# Mutating a nanobody against beta-hydroxyacyl-ACP dehydratase

The target is beta-hydroxyacyl-ACP dehydratase from Verrucomicrobiota.

Target sequence: MNKPLTPHGPGFRFLDSFECLDTKGIGTWHLDRNLWFFKDHFPGNPIAPAALLMEFAAQAAGALWMRGCGEPDAALFVASIDAMRIQSAALPDDSLTATTTLVKELGPLAQFEFEITAGQRAVAKGRITLSRQLARSEAG

Starting nanobody, numbered sequentially rather than by an antibody scheme: QVQLQESGGGLVQAGGSLRLSCAVSGIEFRLYSMYWYRQAPGKQRELVAIITSDGTTVYADSAKGRFTISRDNTKNTVYLQMDNLKPEDTAVYYCNAYRLFQGYWGQGTQVTVSS

The predicted pose of the binder on its target:
Amino acid sequence: MNKPLTPHGPGFRFLDSFECLDTKGIGTWHLDRNLWFFKDHFPGNPIAPAALLMEFAAQAAGALWMRGCGEPDAALFVASIDAMRIQSAALPDDSLTATTTLVKELGPLAQFEFEITAGQRAVAKGRITLSRQLARSEAG
Amino acid sequence: QVQLQESGGGLVQAGGSLRLSCAVSGIEFRLYSMYWYRQAPGKQRELVAIITSDGTTVYADSAKGRFTISRDNTKNTVYLQMDNLKPEDTAVYYCNAYRLFQGYWGQGTQVTVSS
């Protein structure tokens, strides 16, 4: 009996596996060549959208944070993304790893650094801040 | 039928080395993250090392600098090279494969480190 790694439904789950070790969250995603976005992004030149790489990193960071608090079903929201850099294309049949590290926590917010690799290739890096709350005036 | 078979355990004196192997069949091995866990008597099972499908490795503090995880996708095998072994490393070692909410475990191999 397997339990989802995040609260997402199957069409938006980008974590094939996830585990914590050495204060890091380690998430994986295999880019099956038949994934829905490759047909149209771009026709004849399939490349994973950078926005979905960001979502993959966010899901890995969320899994790391929820593993620490014991609430794997909690909804988490992206509060900000900064310093994101795409370093190379993510292509059909790539196996991706997102390595995430908690940088700091402040109230309902947590900031993470992430790196995405495909084997020896650096794919992306950046910082993501997640919130346990929808954006409200009390966020600080 | 998915099978994970550990081997390479045994009795070794402190400071010695062992190489564990885990042969995997029944899955598309190259797509799975592979893990080594260990469980000493009376203790909780603990994660020792990770190697992802893309080859990224991560180690528990207790293993850093002494243990090396590796994989050979042509042989569907994951390895744990354990050097400078200590009595505290005495445990049953299990390999684990995980992907898409499906996890598989081997039956374990005993490692005993004598002082």

Every structure and binding effect here is a computed prediction, and none has been measured.

## F to M at position 101

The binder's F101, in CDR3, rests against target K3, P4 and R13, and its backbone hydrogen bonds to target N2. With M in its place, predicted binding is much lower than for the starting design.

The variant has no reliable bound pose. A flat ring may suit this patch of proline and long side chains better than flexible methionine does. F101 stays.

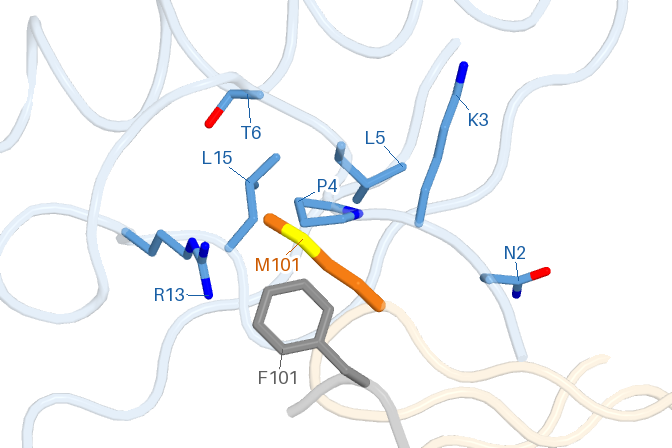
F to M at position 101 near target N2, K3, P4 and R13, with the old side chain gray, the new one orange and target residues blue. Each close-up shows one of several predicted models, with close polar atoms joined by dashes; the description keeps to bonds found in a majority of the models.

## Y to H at position 59

The binder's Y59, in CDR2, only grazes target L21 and D22. The predicted affinity of the H variant comes out ahead of the starting design.

H59 is just as peripheral, but its neighbors shift. Binder I50 reaches target I26, binder A60 meets target L21, and binder T56 hydrogen bonds to target T117, while binder K64 loses its salt bridge to target D22. The gain may come from this resettling. H59 is carried forward.

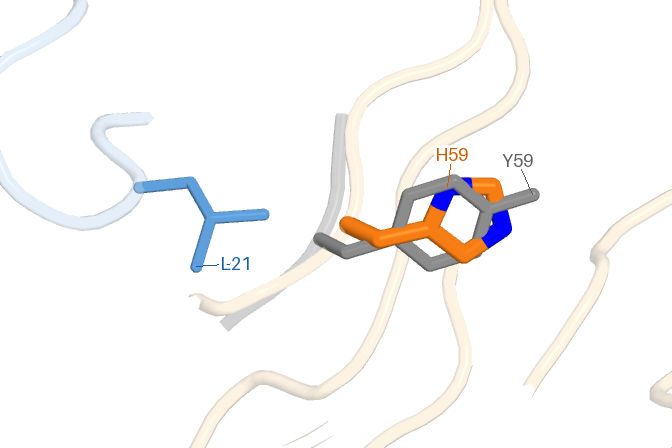
Y to H at position 59, beside target L21.

## L to K at position 100

In CDR3, the binder's L100 lies against target D16, and the two share a backbone hydrogen bond. The prediction for K here is that it enhances binding over the best design so far.

K100 keeps both contacts, and binder R30 recovers a salt bridge to target D93 that the starting design also had. A positive side chain plausibly suits the acidic D16 better than leucine does, though no salt bridge appears between them. K100 is kept.

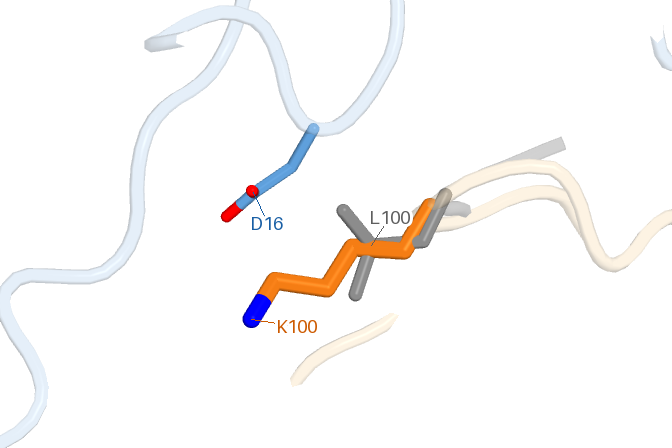
L to K at position 100, beside target D16.

## D to P at position 54

The binder's D54, in CDR2, hydrogen bonds to target T97, T117 and the backbone of G119, and also touches target S95. With P there, modelled binding deteriorates against the best design so far.

P54 touches only target S95, and binder R30 loses its bridge to target D93. Proline has no polar side chain to serve this cluster of hydrogen bond partners, which likely explains the loss. D54 stays.

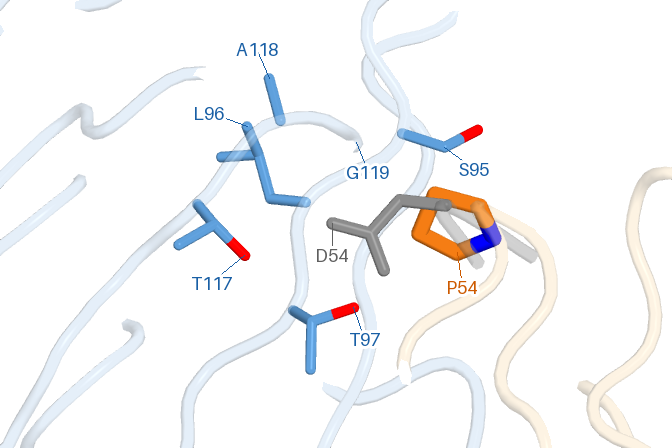
D to P at position 54, near target S95, T97, T117 and G119.

## T to R at position 52

The binder's T52, also in CDR2, sits against target T28 and hydrogen bonds to target T97. Changing it to R is predicted to be very harmful to binding.

No convincing complex emerges. Threonine fits close against the target's strands, and arginine is probably too long for that space. T52 stays.

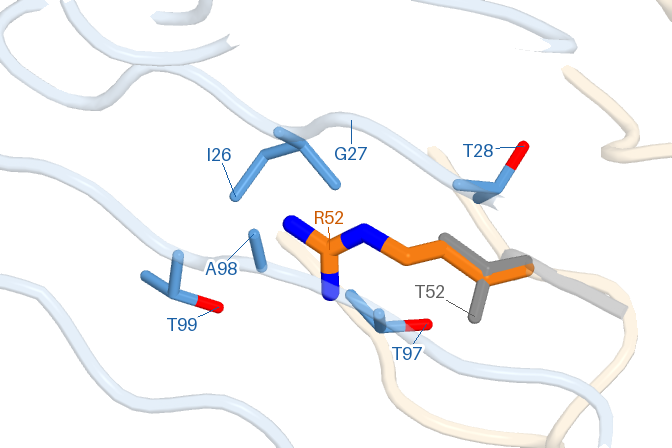
T to R at position 52, laid onto the earlier design's pose near target I26, T28 and T97.

## S to V at position 33

In CDR1, the binder's S33 hydrogen bonds to target S17. The V variant is predicted to bind more loosely than the best design so far.

V33 leans on target T28 instead. Binder I50 trades target I26 for E19, and binder F101 loses target R13. The new nonpolar contact apparently does not pay for the missing hydroxyl and these shifts, so S33 stays.

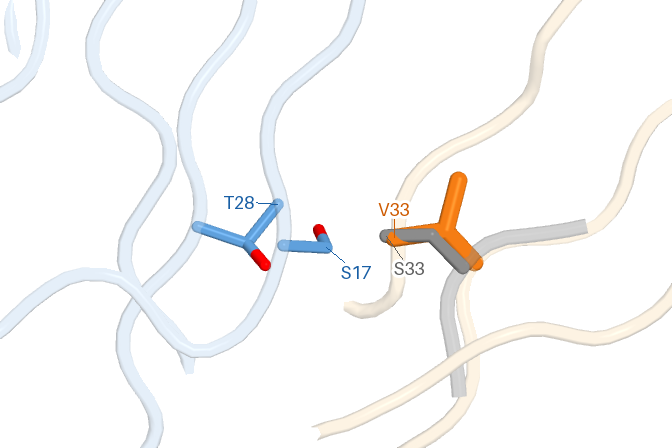
S to V at position 33, with target S17 and T28.

## Y to Q at position 35 and Y to I at position 98

The binder's Y35, in CDR1, lies against target E19, and its Y98, in CDR3, against target S17. With both mutations, predicted binding is much lower.

Q35 hardly reaches target E19, while I98 still touches target S17. Binder L47 also loses target E19, and binder R99 loses its salt bridge to target D16. Thinner contact around E19 is a plausible cause, but this variant cannot separate the mutations. Neither is kept.

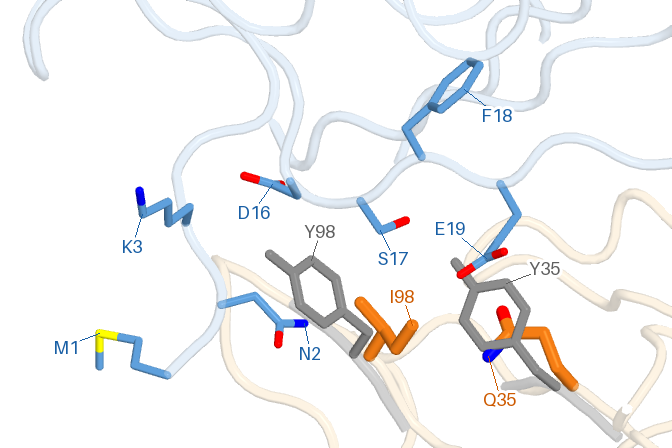
Y to Q at position 35 and Y to I at position 98, near target D16, S17 and E19.

## R to Y at position 99 and F to Y at position 101

The binder's R99 touches target D16 and forms a salt bridge with it, while its F101 covers target K3, P4 and R13. The double tyrosine variant comes out ahead of the best design so far in predicted affinity.

Y99 gives up the salt bridge but spans target D16 and H30, and Y101 keeps the same partners as before. Binder Y98 gains target D16, while binder L47 loses target E19. Broader ring contact may outweigh the lost charge pair, though neither mutation can claim the credit alone. Both are carried forward.

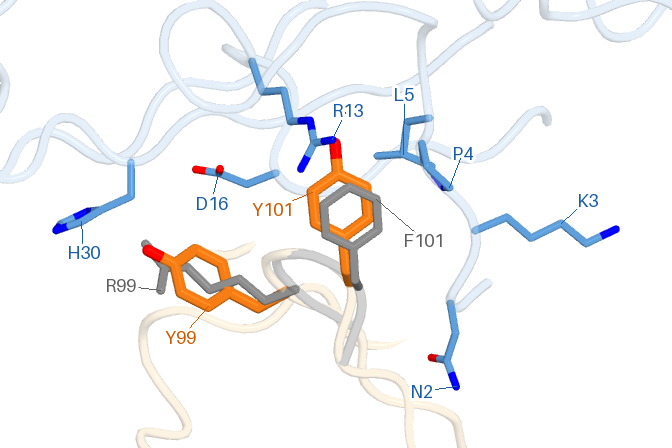
R to Y at position 99 and F to Y at position 101, with target K3, P4, R13, D16 and H30.

## R to F at position 30 and Y to L at position 99

At this stage the binder's R30, in CDR1, only brushes target H30, while its Y99 contacts both target D16 and H30. The predicted effect of this pair is reduced binding.

F30 finds no lasting partner. L99 keeps target D16 but loses H30, and binder L47 regains target E19. Leucine's shorter reach could explain the drop, although the change at position 30 may contribute. Both mutations are dropped.

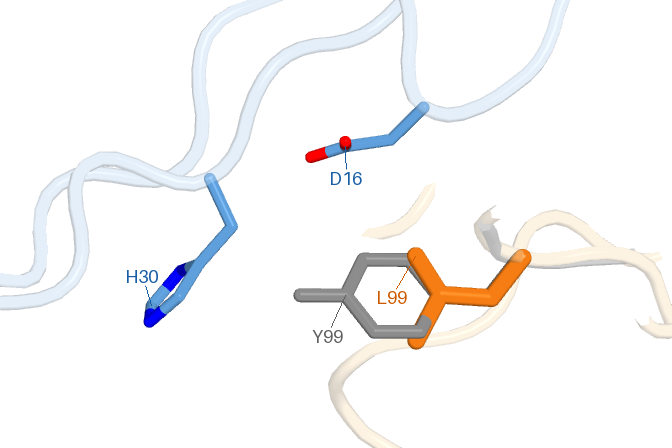
Y to L at position 99, beside target D16 and H30.

## Y to I at position 98

The binder's Y98 now touches target L5, D16 and S17. With I there as the only mutation, modelled binding holds about steady against the best design so far.

I98 keeps only target S17, and binder L47 picks up target E19. The ring's extra contacts seem dispensable. That points to Q35 as the likelier problem in the earlier pairing, though the surrounding design has since changed. With no clear gain, Y98 stays.

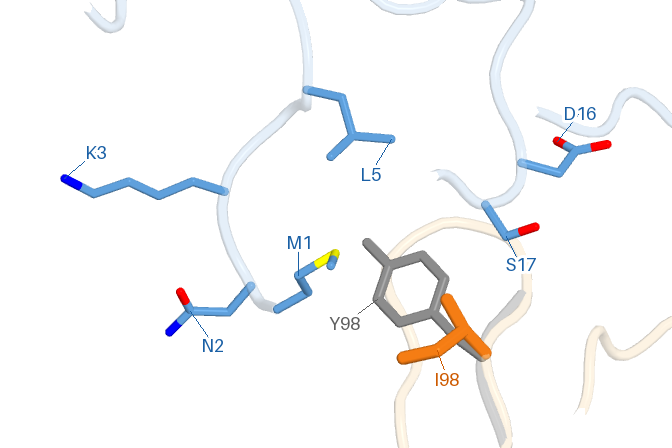
Y to I at position 98, near target L5, D16 and S17.

## Y to D at position 35 and D to G at position 54

The binder's Y35 rests on target E19, and its D54 hydrogen bonds to target T97, T117 and G119. Together, these mutations are predicted to be very harmful to binding.

D35 puts a negative charge close to the negative target E19, and G54 makes only faint contact with target S95 and G119. Other contacts shuffle too, with binder Y99 losing target H30. Charge repulsion and lost hydrogen bonds could each be costly, and their shares are unknown. Neither mutation is kept.

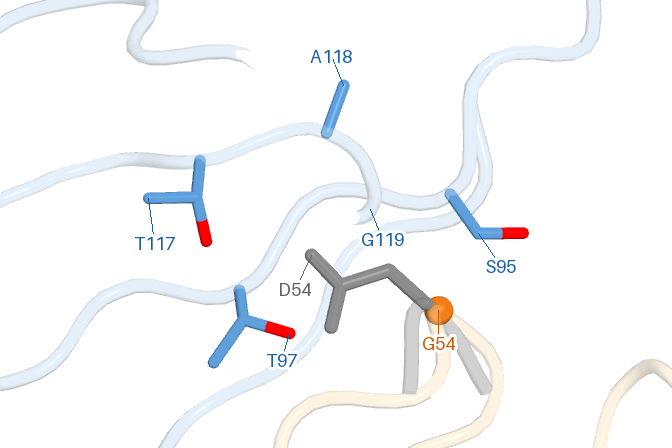
D to G at position 54, near target S95, T97, T117 and G119.

## Y to F at position 99 and K to L at position 100

The binder's Y99 spans target D16 and H30, and its K100 pairs backbones with target D16. This variant is expected to bind far more loosely than the best design so far.

It yields no trustworthy pose. The pair strips a hydroxyl and a positive charge from beside an acidic residue, which may leave the loop too nonpolar. Still, L100 was tolerated in the starting design, and the earlier contacts do not explain so large a drop. Y99 and K100 stay.

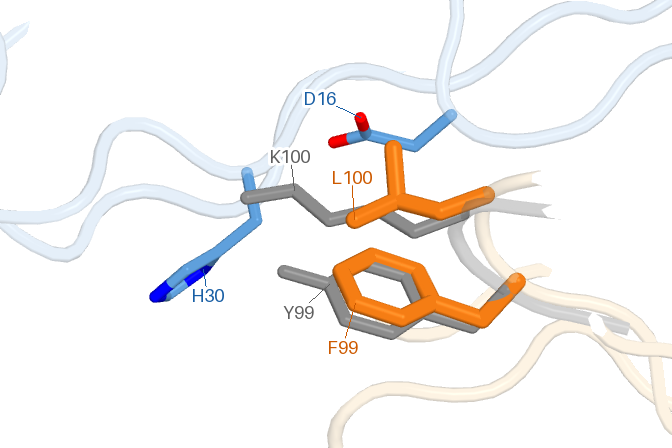
Y to F at position 99 and K to L at position 100, laid onto the earlier design's pose near target D16 and H30.

## L to M at position 31 and T to R at position 56

The binder's L31, in CDR1, leans on target H30. Its T56, in CDR2, touches target T97 and hydrogen bonds to target T117. For the double mutation, predicted binding is much lower.

The complex has no dependable pose. As at position 52, arginine may crowd a site where threonine fits closely, but an effect of M31 cannot be excluded. Both mutations are dropped.

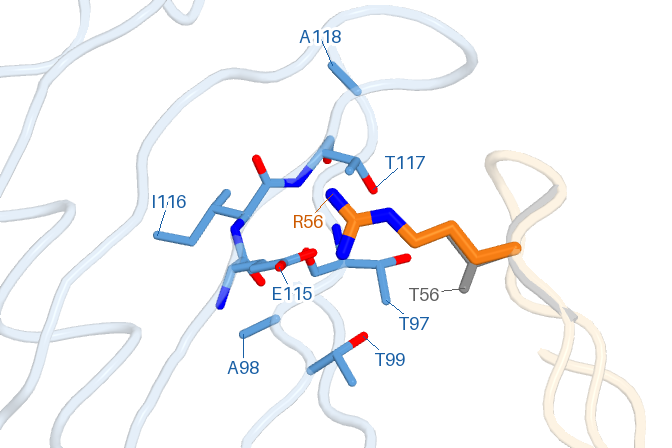
T to R at position 56, laid onto the earlier design's pose near target T97, E115 and T117.

## Y to H at position 101

The binder's Y101 lies across target K3, P4 and R13. The H variant comes out about even with the best design so far in predicted affinity.

H101 exchanges that packing for a hydrogen bond to target R13, which may compensate. F, Y and H are all tolerated here while M is not, suggesting a preference for an aromatic ring. Y101 stays.

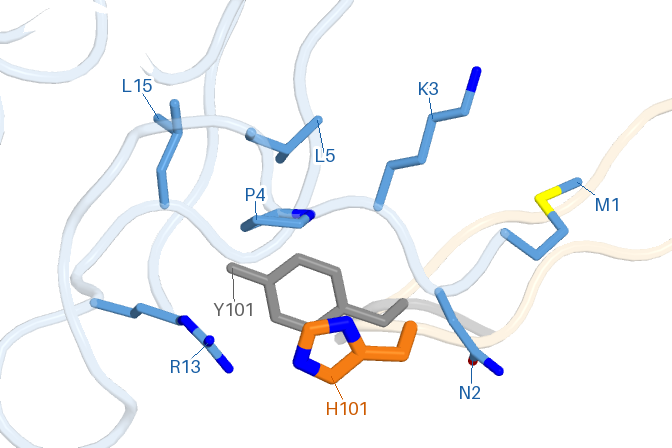
Y to H at position 101, near target K3, P4 and R13.

## R to S at position 30 and S to F at position 33

The binder's R30 makes only glancing contact with target H30, and its S33 hydrogen bonds to target S17. The prediction is that this pair sharply reduces binding.

No credible bound pose is found. Since even valine is unfavorable at position 33, a bulky ring there is the likelier cause, although S30 is untested alone. Neither mutation is kept.

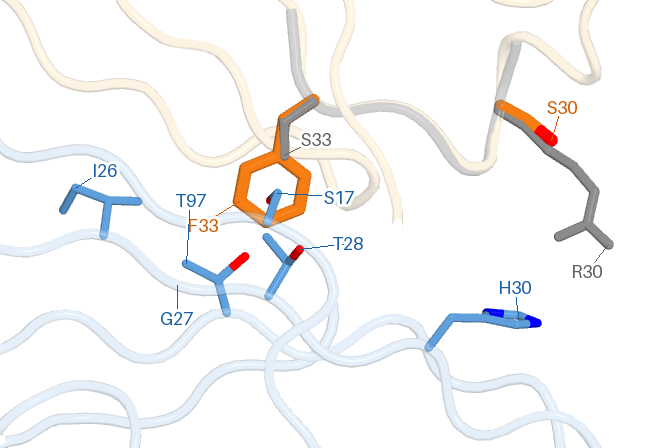
R to S at position 30 and S to F at position 33, laid onto the earlier design's pose near target S17, T28 and H30.

## Y to R at position 35

The binder's Y35 sits against target E19. With R there, modelled binding holds roughly steady.

R35 keeps that contact, adds a salt bridge to E19 and hydrogen bonds to the backbone of target F18. Binder L47 also meets target E19, but binder S33 loses its bond to target S17. That loss, along with the cost of taking charged groups out of water, may cancel the gains. Y35 stays.

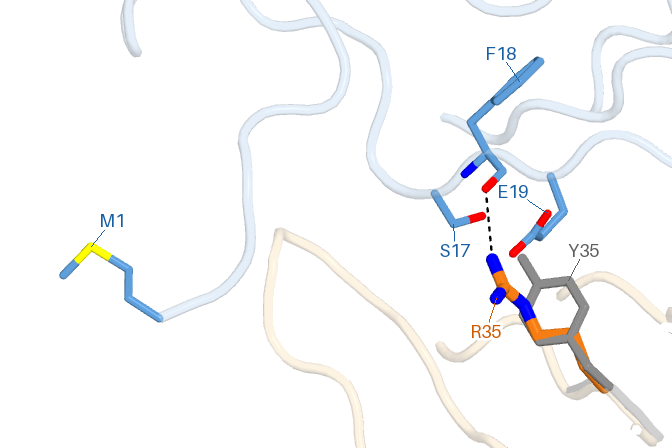
Y to R at position 35, with target S17, F18 and E19.

## L to T at position 31

The binder's L31 rests against target H30. Replacing it with T is predicted to be harmful to binding.

T31 makes no persistent contact with the target. It is probably too short to cover the histidine ring, so L31 stays.

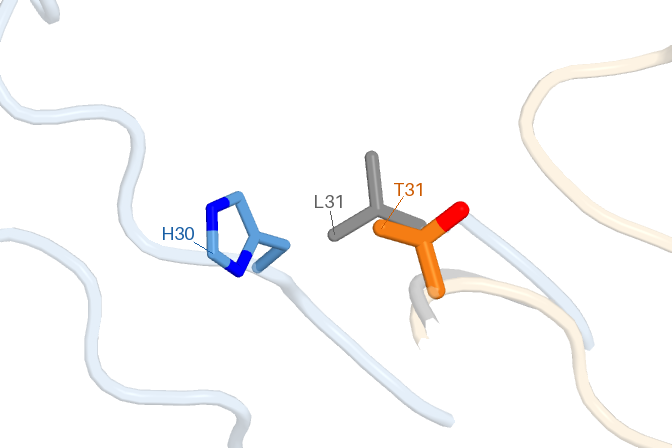
L to T at position 31, beside target H30.

## L to F at position 31 and H to F at position 59

The binder's L31 contacts target H30, while its H59 skims target L21 and D22. The variant with F at both positions is predicted to be about indistinguishable from the best design so far.

F31 still covers target H30, consistent with a need for a sizable nonpolar group. F59 remains peripheral, and the contacts do not explain why H beats Y there while F appears tolerated. The two mutations could also offset each other. Neither is carried forward.

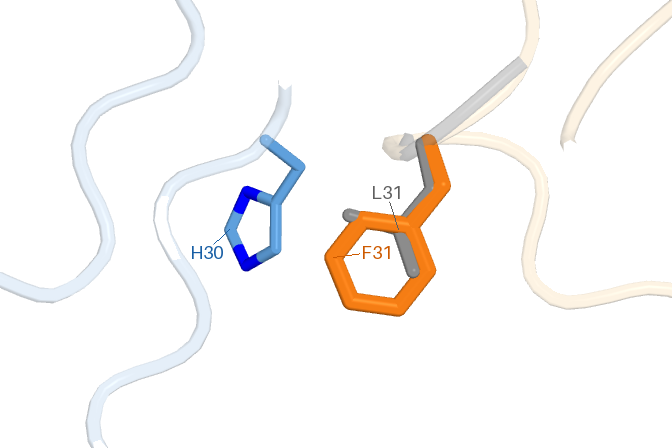
L to F at position 31, beside target H30.

## The best design overall

The best design carries Y to H at position 59, R to Y at position 99, L to K at position 100 and F to Y at position 101. It is predicted to bind far better than the starting nanobody, and its interface is modelled with confidence.

Final sequence: QVQLQESGGGLVQAGGSLRLSCAVSGIEFRLYSMYWYRQAPGKQRELVAIITSDGTTVHADSAKGRFTISRDNTKNTVYLQMDNLKPEDTAVYYCNAYYKYQGYWGQGTQVTVSS

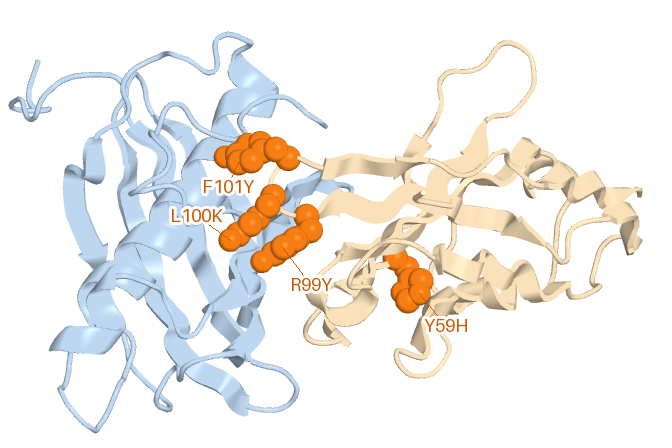
The whole final complex, with the target pale blue, the binder pale orange and the side chains that differ from the start as orange spheres.

## What this target wants from a binder

Along the target's strands, the predictions favor small polar side chains. Binder T52, D54 and T56 hydrogen bond to the patch formed by target T97, T117 and G119, and binder S33 pairs with target S17. Next to them, binder L47, I50, V58 and A60 make a nonpolar surface against target L21 and I26, though these positions were never varied.

In CDR3, the predictions favor an aromatic ring at binder position 101 for target K3, P4 and R13, and Y99 with K100 around target D16. Binder position 31 appears to need a large nonpolar group for target H30, and position 35 a side chain that reaches target E19, such as Y or R. Position 98 accepts Y or I, and H is favored over Y at position 59, probably indirectly.

The predictions argue against R at binder position 52, V at 33, P at 54, T at 31 and M at 101. Paired mutations also cast doubt on F at 33, Q or D at 35, G at 54, R at 56 and a wholly nonpolar pair at 99 and 100. A new salt bridge does not by itself guarantee better predicted binding, and preserving the close polar fit appears to matter more.